Interviewer: The target is 3,4-dihydroxy-2-butanone 4-phosphate synthase: MNQTLLSEFGNPAERVERALDALRHGRGVLVLDDEDRENEGDMIFSAENMTVEQMALTIRHGSGIVCLCLTEERRQQLELPMMVEKNSSHYQTAFTVTIEAAEGVTTGVSAADRLTTIRAAIADNAKPSDLNRPGHVFPLRAQPGGVLTRGGHTEATVDLMTLAGLKPSGVLCELTNDDGSMAHAPEVIAFAKQHDMPVLTIEDLVAYRVAAERKAS

The starting design is a 67-residue minibinder: MSLLEQFFEAFELFLEEFGFSQYLPEHRELVKKYNEGDEDALEKILEYYTEILEKFMPRKNKEKKNR

In silico complex, binder last:
């Protein structure tokens, strides 16, 4: 990750604070990870506040799947099985079975239908029967402990929502270029400027949490 | 590696772990077609996933259709 490219978005702590403020006001953020990891930037939105227009933007510019990041507690409440028992995949990304709202959707593919599915999944009283399996929303289980335990976009999403004082569920989709290739830091920054979105790194968020938790001890 | 590619990898592991290895050749071919720009390949992968899930967890799918 090239920290010089991010200086216009603030120092590391400022980037996190600006992202939290944006999320509290219903805006999306862009999160970059380490070049040695996925080397990608994700569009991330609060699941409870995301609009149909933001979902449409995500679908238009994203990698082809829309992911719902959720806590282990929410996964158990919804009775969503993990896709595999022994996760030997490269990044050990914690996919569950995919989901669709049981009611209120047509094909499940449109921006409105994917949001209906997300809202069904994050409702306080959500039951397993509120969701069909499979579907067009891709749940990801955030590792307990968040970015301090696993430095992935999944954990970053849930951590950001928690720190912002929002429901600990967020929507993420990887940003792609018009030719279908994955966007990296320069393209992510250009997109963020065009759409007035803050940018931060997972490293920024790790440092932010470490600092905050030392003060609380 | 994109989250979609990671999903294809996770699904491949699922097929191996749960004894559905007979679907691996077609799954890999669909992933190849998706990577070559076939817009329908993702839905076909999800269709195979649905069929296998129904065999593995059939009560869950019946509950969906009764609502």
């Amino acid at each position: 990750m090239n920290q010089t490219l991010l200086s216009e978005f603030g120092n590391p702590a400022e980037r996190v604070e600006r992202a939290l403020d944006a999320l509290r006001h219903g805006r999306g953020v862009l999160v970059l990870d380490d070049e040695d990891r996925e080397n990608e930037g994700d569009m991330i939105f609060s699941a409870e506040n995301m609009t149909v227009e933001q979902m449409a933007l995500t679908i238009r510019h994203g990698s082809g799947i829309v992911c719902l990041c959720l806590t282990e507690e929410r996964r158990q409440q919804l009775e969503l099985p993990m896709m595999v028992e022994k996760n030997s995949s490269h990044y050990q990304t914690a996919f569950t079975v995919t989901i669709e709202a049981a009611e209120g959707v047509t094909t499940g593919v449109s921006a409105a239908d994917r949001l209906t599915t997300i809202r069904a999944a994050i409702a306080d009283n959500a039951k397993p029967s509120d969701l069909n399996r499979p579907g067009h929303v891709f749940p990801l289980r955030a590792q307990p402990g968040g970015v301090l335990t696993r430095g992935g976009h999944t954990e970053a999403t849930v951590d950001l929502m928690t720190l912002a004082g929002l429901k600990p569920s967020g929507v993420l989709c990887e940003l792609t270029n018009d030719d279908g290739s994955m966007a990296h830091a320069p393209e992510v920054i250009a997109f963020a400027k065009q759409h007035d979105m803050p940018v931060l790194t997972i490293e920024d968020l790790v440092a932010y949490r470490v600092a905050a938790e030392r003060k609380a001890s | 590696m994109s989250l979609l590619e990671q999903f294809f990898e996770a699904f491949e592991l699922f097929l191996e772990e749960f004894g559905f290895s007979q679907y691996l050749p077609e799954h890999r071919e669909l992933v190849k077609k998706y990577n070559e720009g076939d817009e329908d390949a993702l839905e076909k992968i999800l269709e195979y996933y649905t069929e296998i899930l129904e065999k593995f967890m059939p009560r869950k799918n019946k509950e969906k259709k009764n609502r």

How does it sit?

Designer: Its first helix supplies most of the interface, with Leu3 against the target's Leu140 and Glu174, and Phe7 against the target's Met83, Phe95 and Phe138. Its third helix rests on the target loop around Pro134. All structures and outcomes here are computed, and none is confirmed by experiment.

Interviewer: With that as the reference, what does tryptophan in place of Glu17 do?

Designer: It brings a large predicted loss. Glu17, on the first helix, hydrogen-bonds to the backbone of the target's Glu85. The variant cannot be placed reliably, so losing that bond is only a plausible cause.

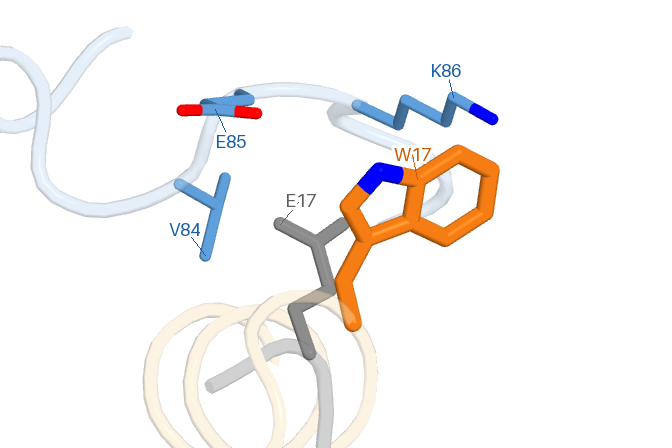
Tryptophan in place of Glu17, overlaid on the reference pose near target Val84, Glu85 and Lys86, with the old side chain gray, the new one orange and target residues blue. Dashes in these pictures mark polar contacts in a single prediction; a bond that most other predictions lack is treated as absent in the text.

Interviewer: And methionine in place of Tyr49?

Designer: Predicted binding is essentially unchanged, so tyrosine stays. Both side chains reach from the third helix to the target's Met83, and methionine trades target Pro134 for Thr98, perhaps an even exchange.

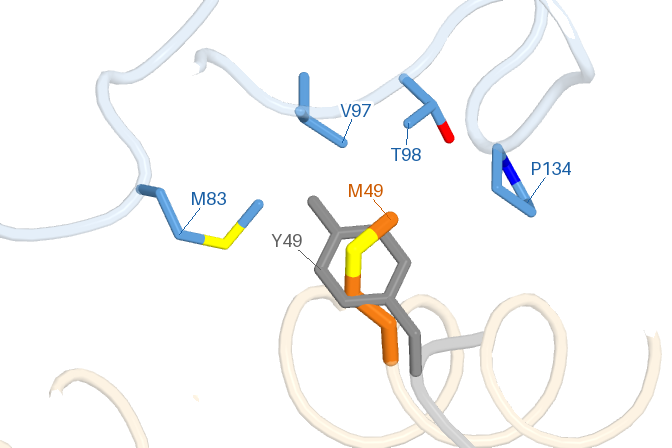
Methionine in place of Tyr49, with target Met83, Thr98 and Pro134.

Interviewer: What about tryptophan in place of Gln6?

Designer: That variant ranks lower. Gln6, on the first helix, hydrogen-bonds to the target's Glu38 and Thr93 and leans on its Tyr91. No dependable pose emerges with tryptophan, but a bulky ring probably cannot reproduce the amide's bonds.

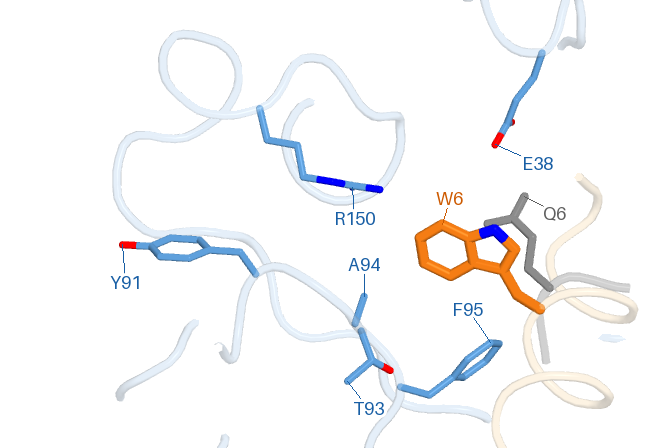
Tryptophan in place of Gln6, with target Glu38, Tyr91 and Thr93.

Interviewer: Valine in place of Ser2?

Designer: It ranks about level and is not kept. This loop residue loses its backbone hydrogen bond to the target's Glu40 but still touches target Met182. Packing shifts along the first helix may compensate.

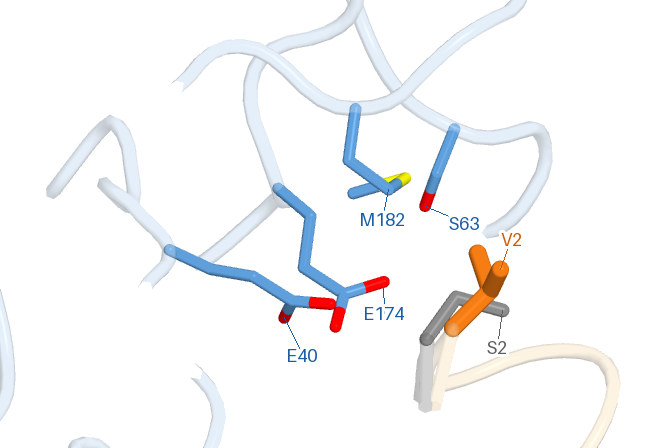
Valine in place of Ser2, with target Glu40 and Met182.

Interviewer: How does isoleucine in place of Phe7 fare?

Designer: Predicted binding is reduced. The binder's ring lies among the target's Met83, Phe95 and Phe138. Isoleucine is hydrophobic too, but smaller and branched, and may fill that space poorly. Its pose is too uncertain to tell.

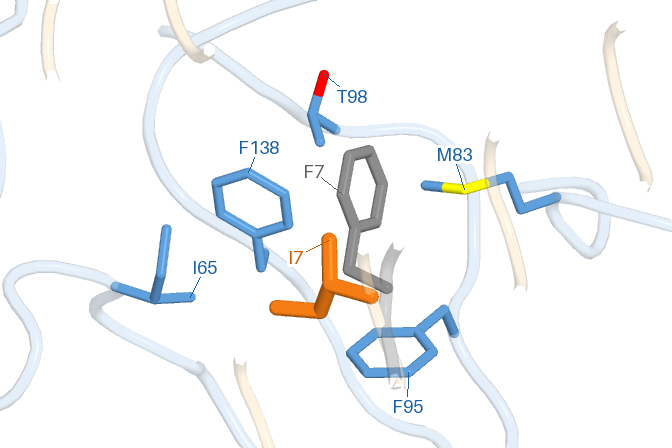
Isoleucine in place of Phe7, with target Met83, Phe95 and Phe138.

Interviewer: And histidine in place of Phe18?

Designer: This variant ranks far higher and becomes the reference. Either ring only grazes the target's Met83 from the first helix, so direct contacts don't explain the gain. Elsewhere, the binder's Tyr49 gains hydrogen bonds to the side chain and backbone of target Thr98, and its Phe11 takes over from Phe7 against target Met83. The effect may be indirect.

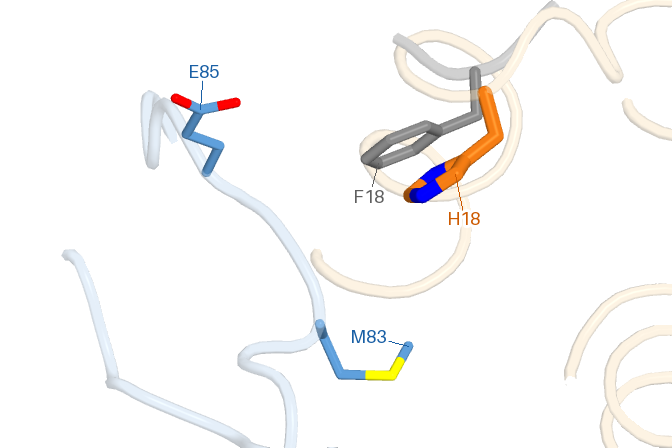
Histidine in place of Phe18, with target Met83 and Glu85.

Interviewer: What happens with leucine in place of Gln6?

Designer: Predicted binding is sharply reduced. Leucine rests against the target's His90 and Tyr91 but cannot hydrogen-bond to its Glu38 and Thr93. Since leucine is close to glutamine in size, the missing polar group is the likely cause.

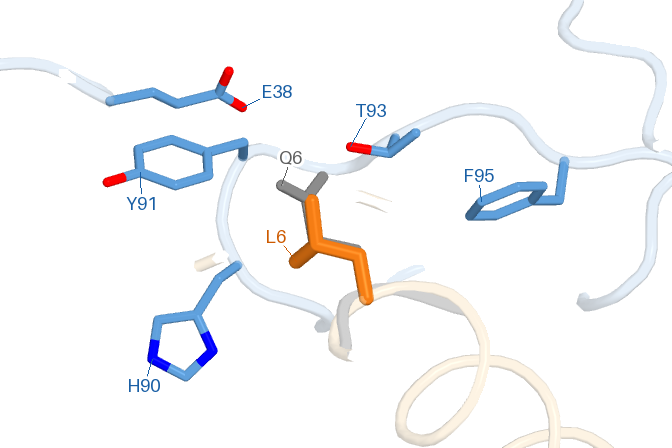
Leucine in place of Gln6, with target Glu38, His90, Tyr91 and Thr93.

Interviewer: Valine in place of Gln6, together with valine in place of His18?

Designer: The pair ranks far lower. Val6 meets the target's Phe95 but lacks glutamine's hydrogen bonds, and Val18 has no consistent contact with the target. That fits the other results at position 6, though neither mutation can be blamed alone.

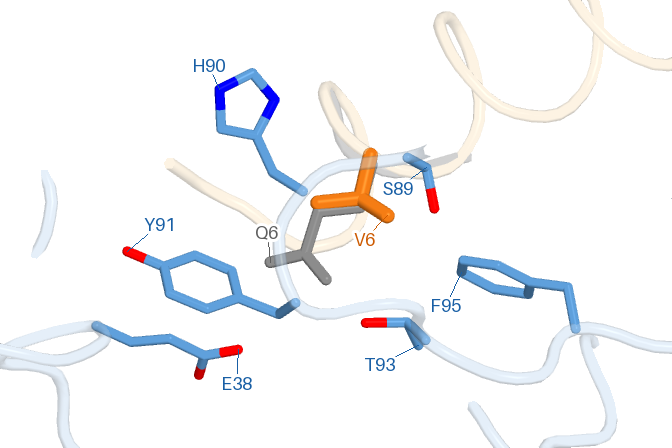
Valine in place of Gln6, with target Glu38, Thr93 and Phe95.

Interviewer: What about valine in place of Ala10?

Designer: Predicted binding is improved, and this becomes the reference. Alanine, on the first helix, scarcely reaches the target's Met83, Val84 and Phe95. Valine settles against Met83 and Phe95, so its extra methyl groups probably fill a hydrophobic gap. The binder's Glu17 and His18 also gain hydrogen bonds to the target backbone, at Lys86 and Met83 respectively.

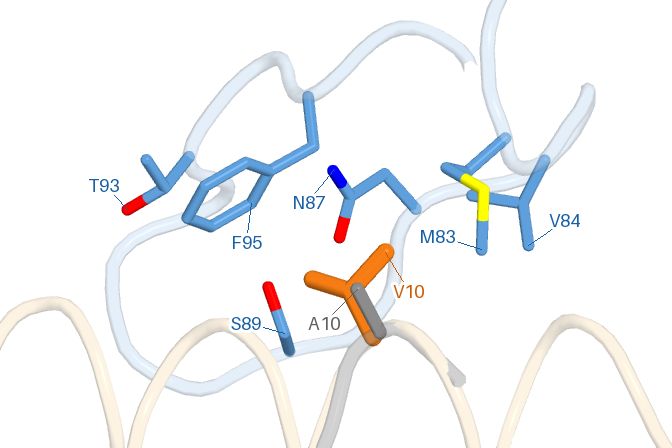
Valine in place of Ala10, with target Met83, Val84 and Phe95.

Interviewer: And valine in place of Leu13?

Designer: The predicted loss is large. Leu13 extends from the first helix to the target's loop residues Asn87, Ser88 and Ser89. Valine touches target Val84 instead, apparently too short to cover that stretch, and the binder's His18 loses its bond to the target backbone.

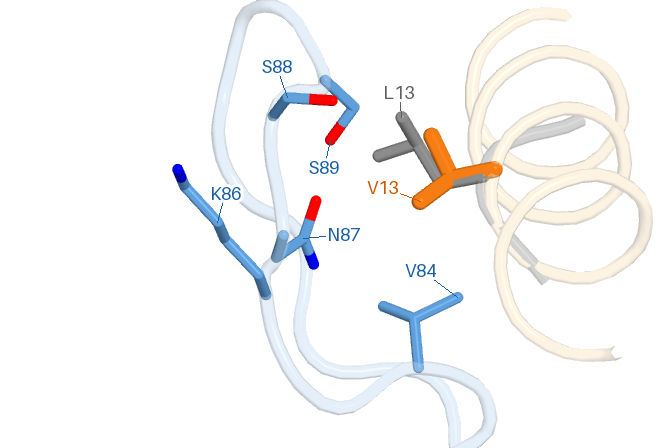
Valine in place of Leu13, with target Val84, Asn87, Ser88 and Ser89.

Interviewer: Proline in place of Leu13, plus aspartate in place of Thr50?

Designer: Together they rank far lower. Pro13 only brushes the target's Val84, and Asp50, on the third helix, largely gives up threonine's contact with target Pro134. Proline can distort a helix, and a charge may suit that nonpolar contact poorly, but the effects cannot be separated.

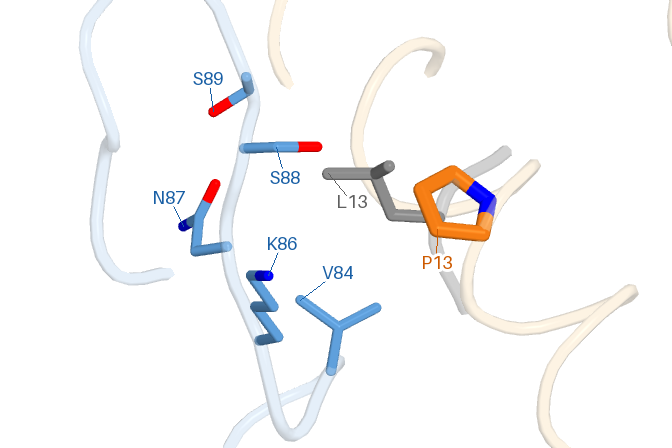
Proline in place of Leu13, with target Val84, Asn87, Ser88 and Ser89.

Interviewer: How does tryptophan in place of Phe7 compare?

Designer: Predicted binding holds about steady, so phenylalanine remains. Tryptophan keeps the target's Phe95 and Phe138 and adds its Met83 and Thr98, while the binder's Leu4 and Glu9 lose some packing. Given the isoleucine result, the site seems to prefer an aromatic ring, with no reward for a larger one.

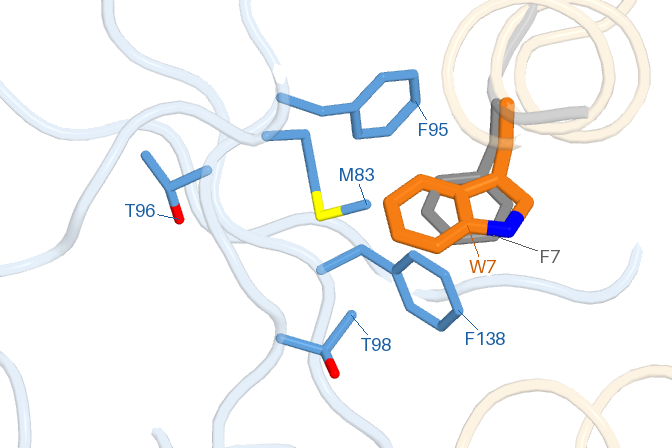
Tryptophan in place of Phe7, with target Met83, Phe95, Thr98 and Phe138.

Interviewer: Glutamine in place of Leu13?

Designer: It ranks far lower, even though glutamine hydrogen-bonds to the side chain and backbone of the target's Ser88. Contact with target Asn87 and Ser89 disappears, as does the bond from the binder's His18 to target Met83. New hydrogen bonds apparently cannot replace leucine's fit along this loop.

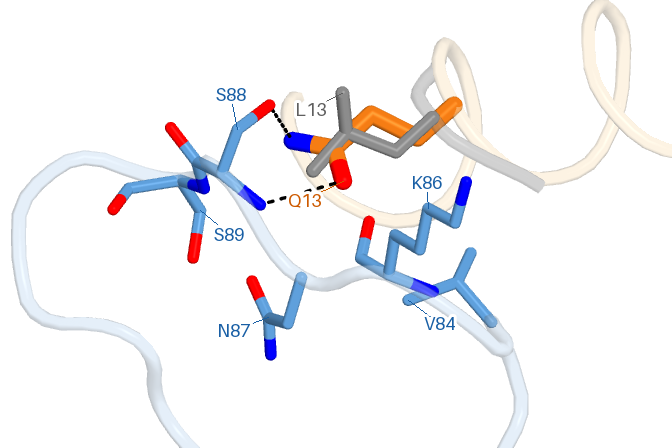
Glutamine in place of Leu13, with target Val84, Asn87, Ser88 and Ser89.

Interviewer: What about valine in place of Leu4, with tyrosine in place of Lys60?

Designer: There is a predicted gain, and both mutations enter the reference. On the first helix, Val4 keeps the target's Ile65 and adds its Ser63. On the third, Lys60 hardly reaches target Ser129, whereas Tyr60 lies against target Pro81, a common pairing of rings. The binder's Lys64 also forms a salt bridge with target Glu79, and its Leu42 meets target Gly64. Either mutation, or both, could be responsible.

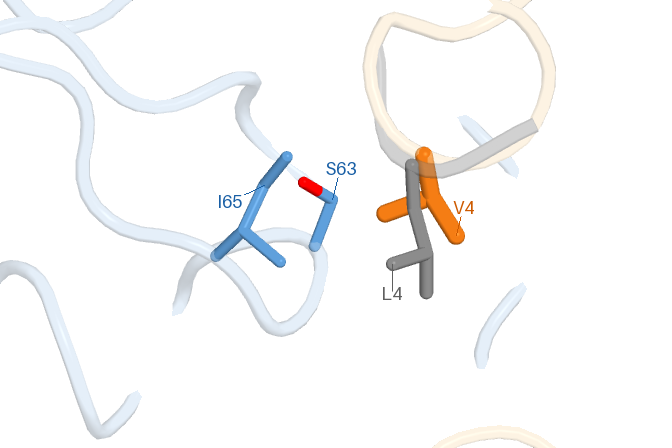
Valine in place of Leu4, with target Ser63 and Ile65.

Interviewer: And glutamine in place of Leu3?

Designer: The ranking hardly moves, and leucine stays. Glutamine exchanges the target's Leu140 for its Ile65 and Cys67, while keeping the packing and backbone hydrogen bond with target Glu174. That bond needs no particular side chain, which may explain the tolerance.

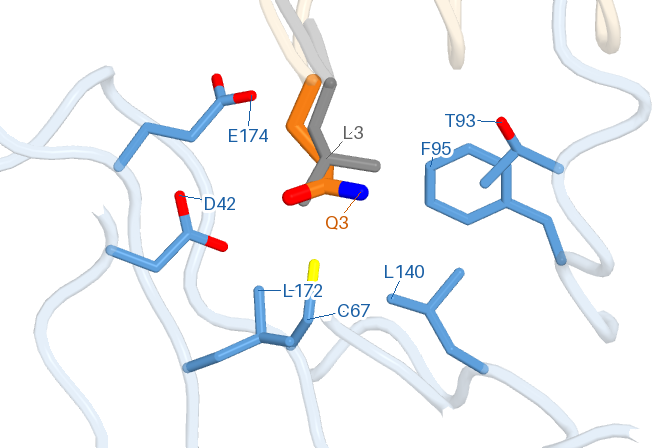
Glutamine in place of Leu3, with target Cys67, Leu140 and Glu174.

Interviewer: Which design comes out best overall?

Designer: The one carrying Val4, Val10, His18 and Tyr60, which ranks far higher than the start and has a confidently predicted interface: MSLVEQFFEVFELFLEEHGFSQYLPEHRELVKKYNEGDEDALEKILEYYTEILEKFMPRYNKEKKNR

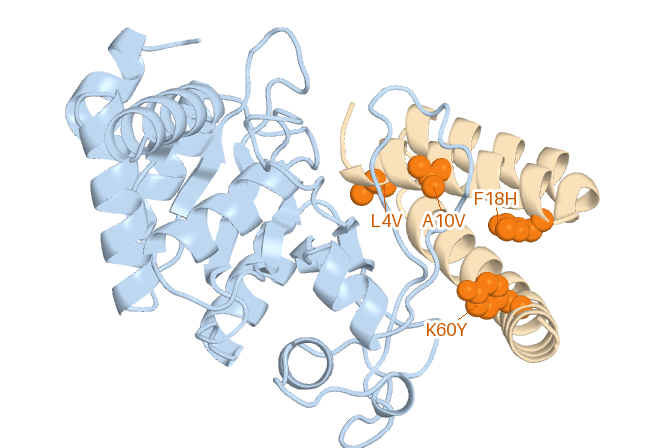
The whole final complex, with the target pale blue, the binder pale orange and the side chains that differ from the start as orange spheres.

Interviewer: So what does this target want from a binder?

Designer: Along the first helix, the predictions favor glutamine at 6 to bond with the target's Glu38 and Thr93, an aromatic ring at 7 against its Phe95 and Phe138, valine at 10 beside its Met83, and leucine at 13 along its loop from Asn87 to Ser89. Glutamate at 17 and histidine at 18 add bonds to the target backbone. The third helix covers target Thr98 and Pro134, and valine at 4 and tyrosine at 60 are favored as a pair.

Binder positions 2, 3 and 49 each tolerate the one alternative tried. The predictions argue against hydrophobic replacements at 6, isoleucine at 7, shorter or polar side chains at 13, and tryptophan at 17.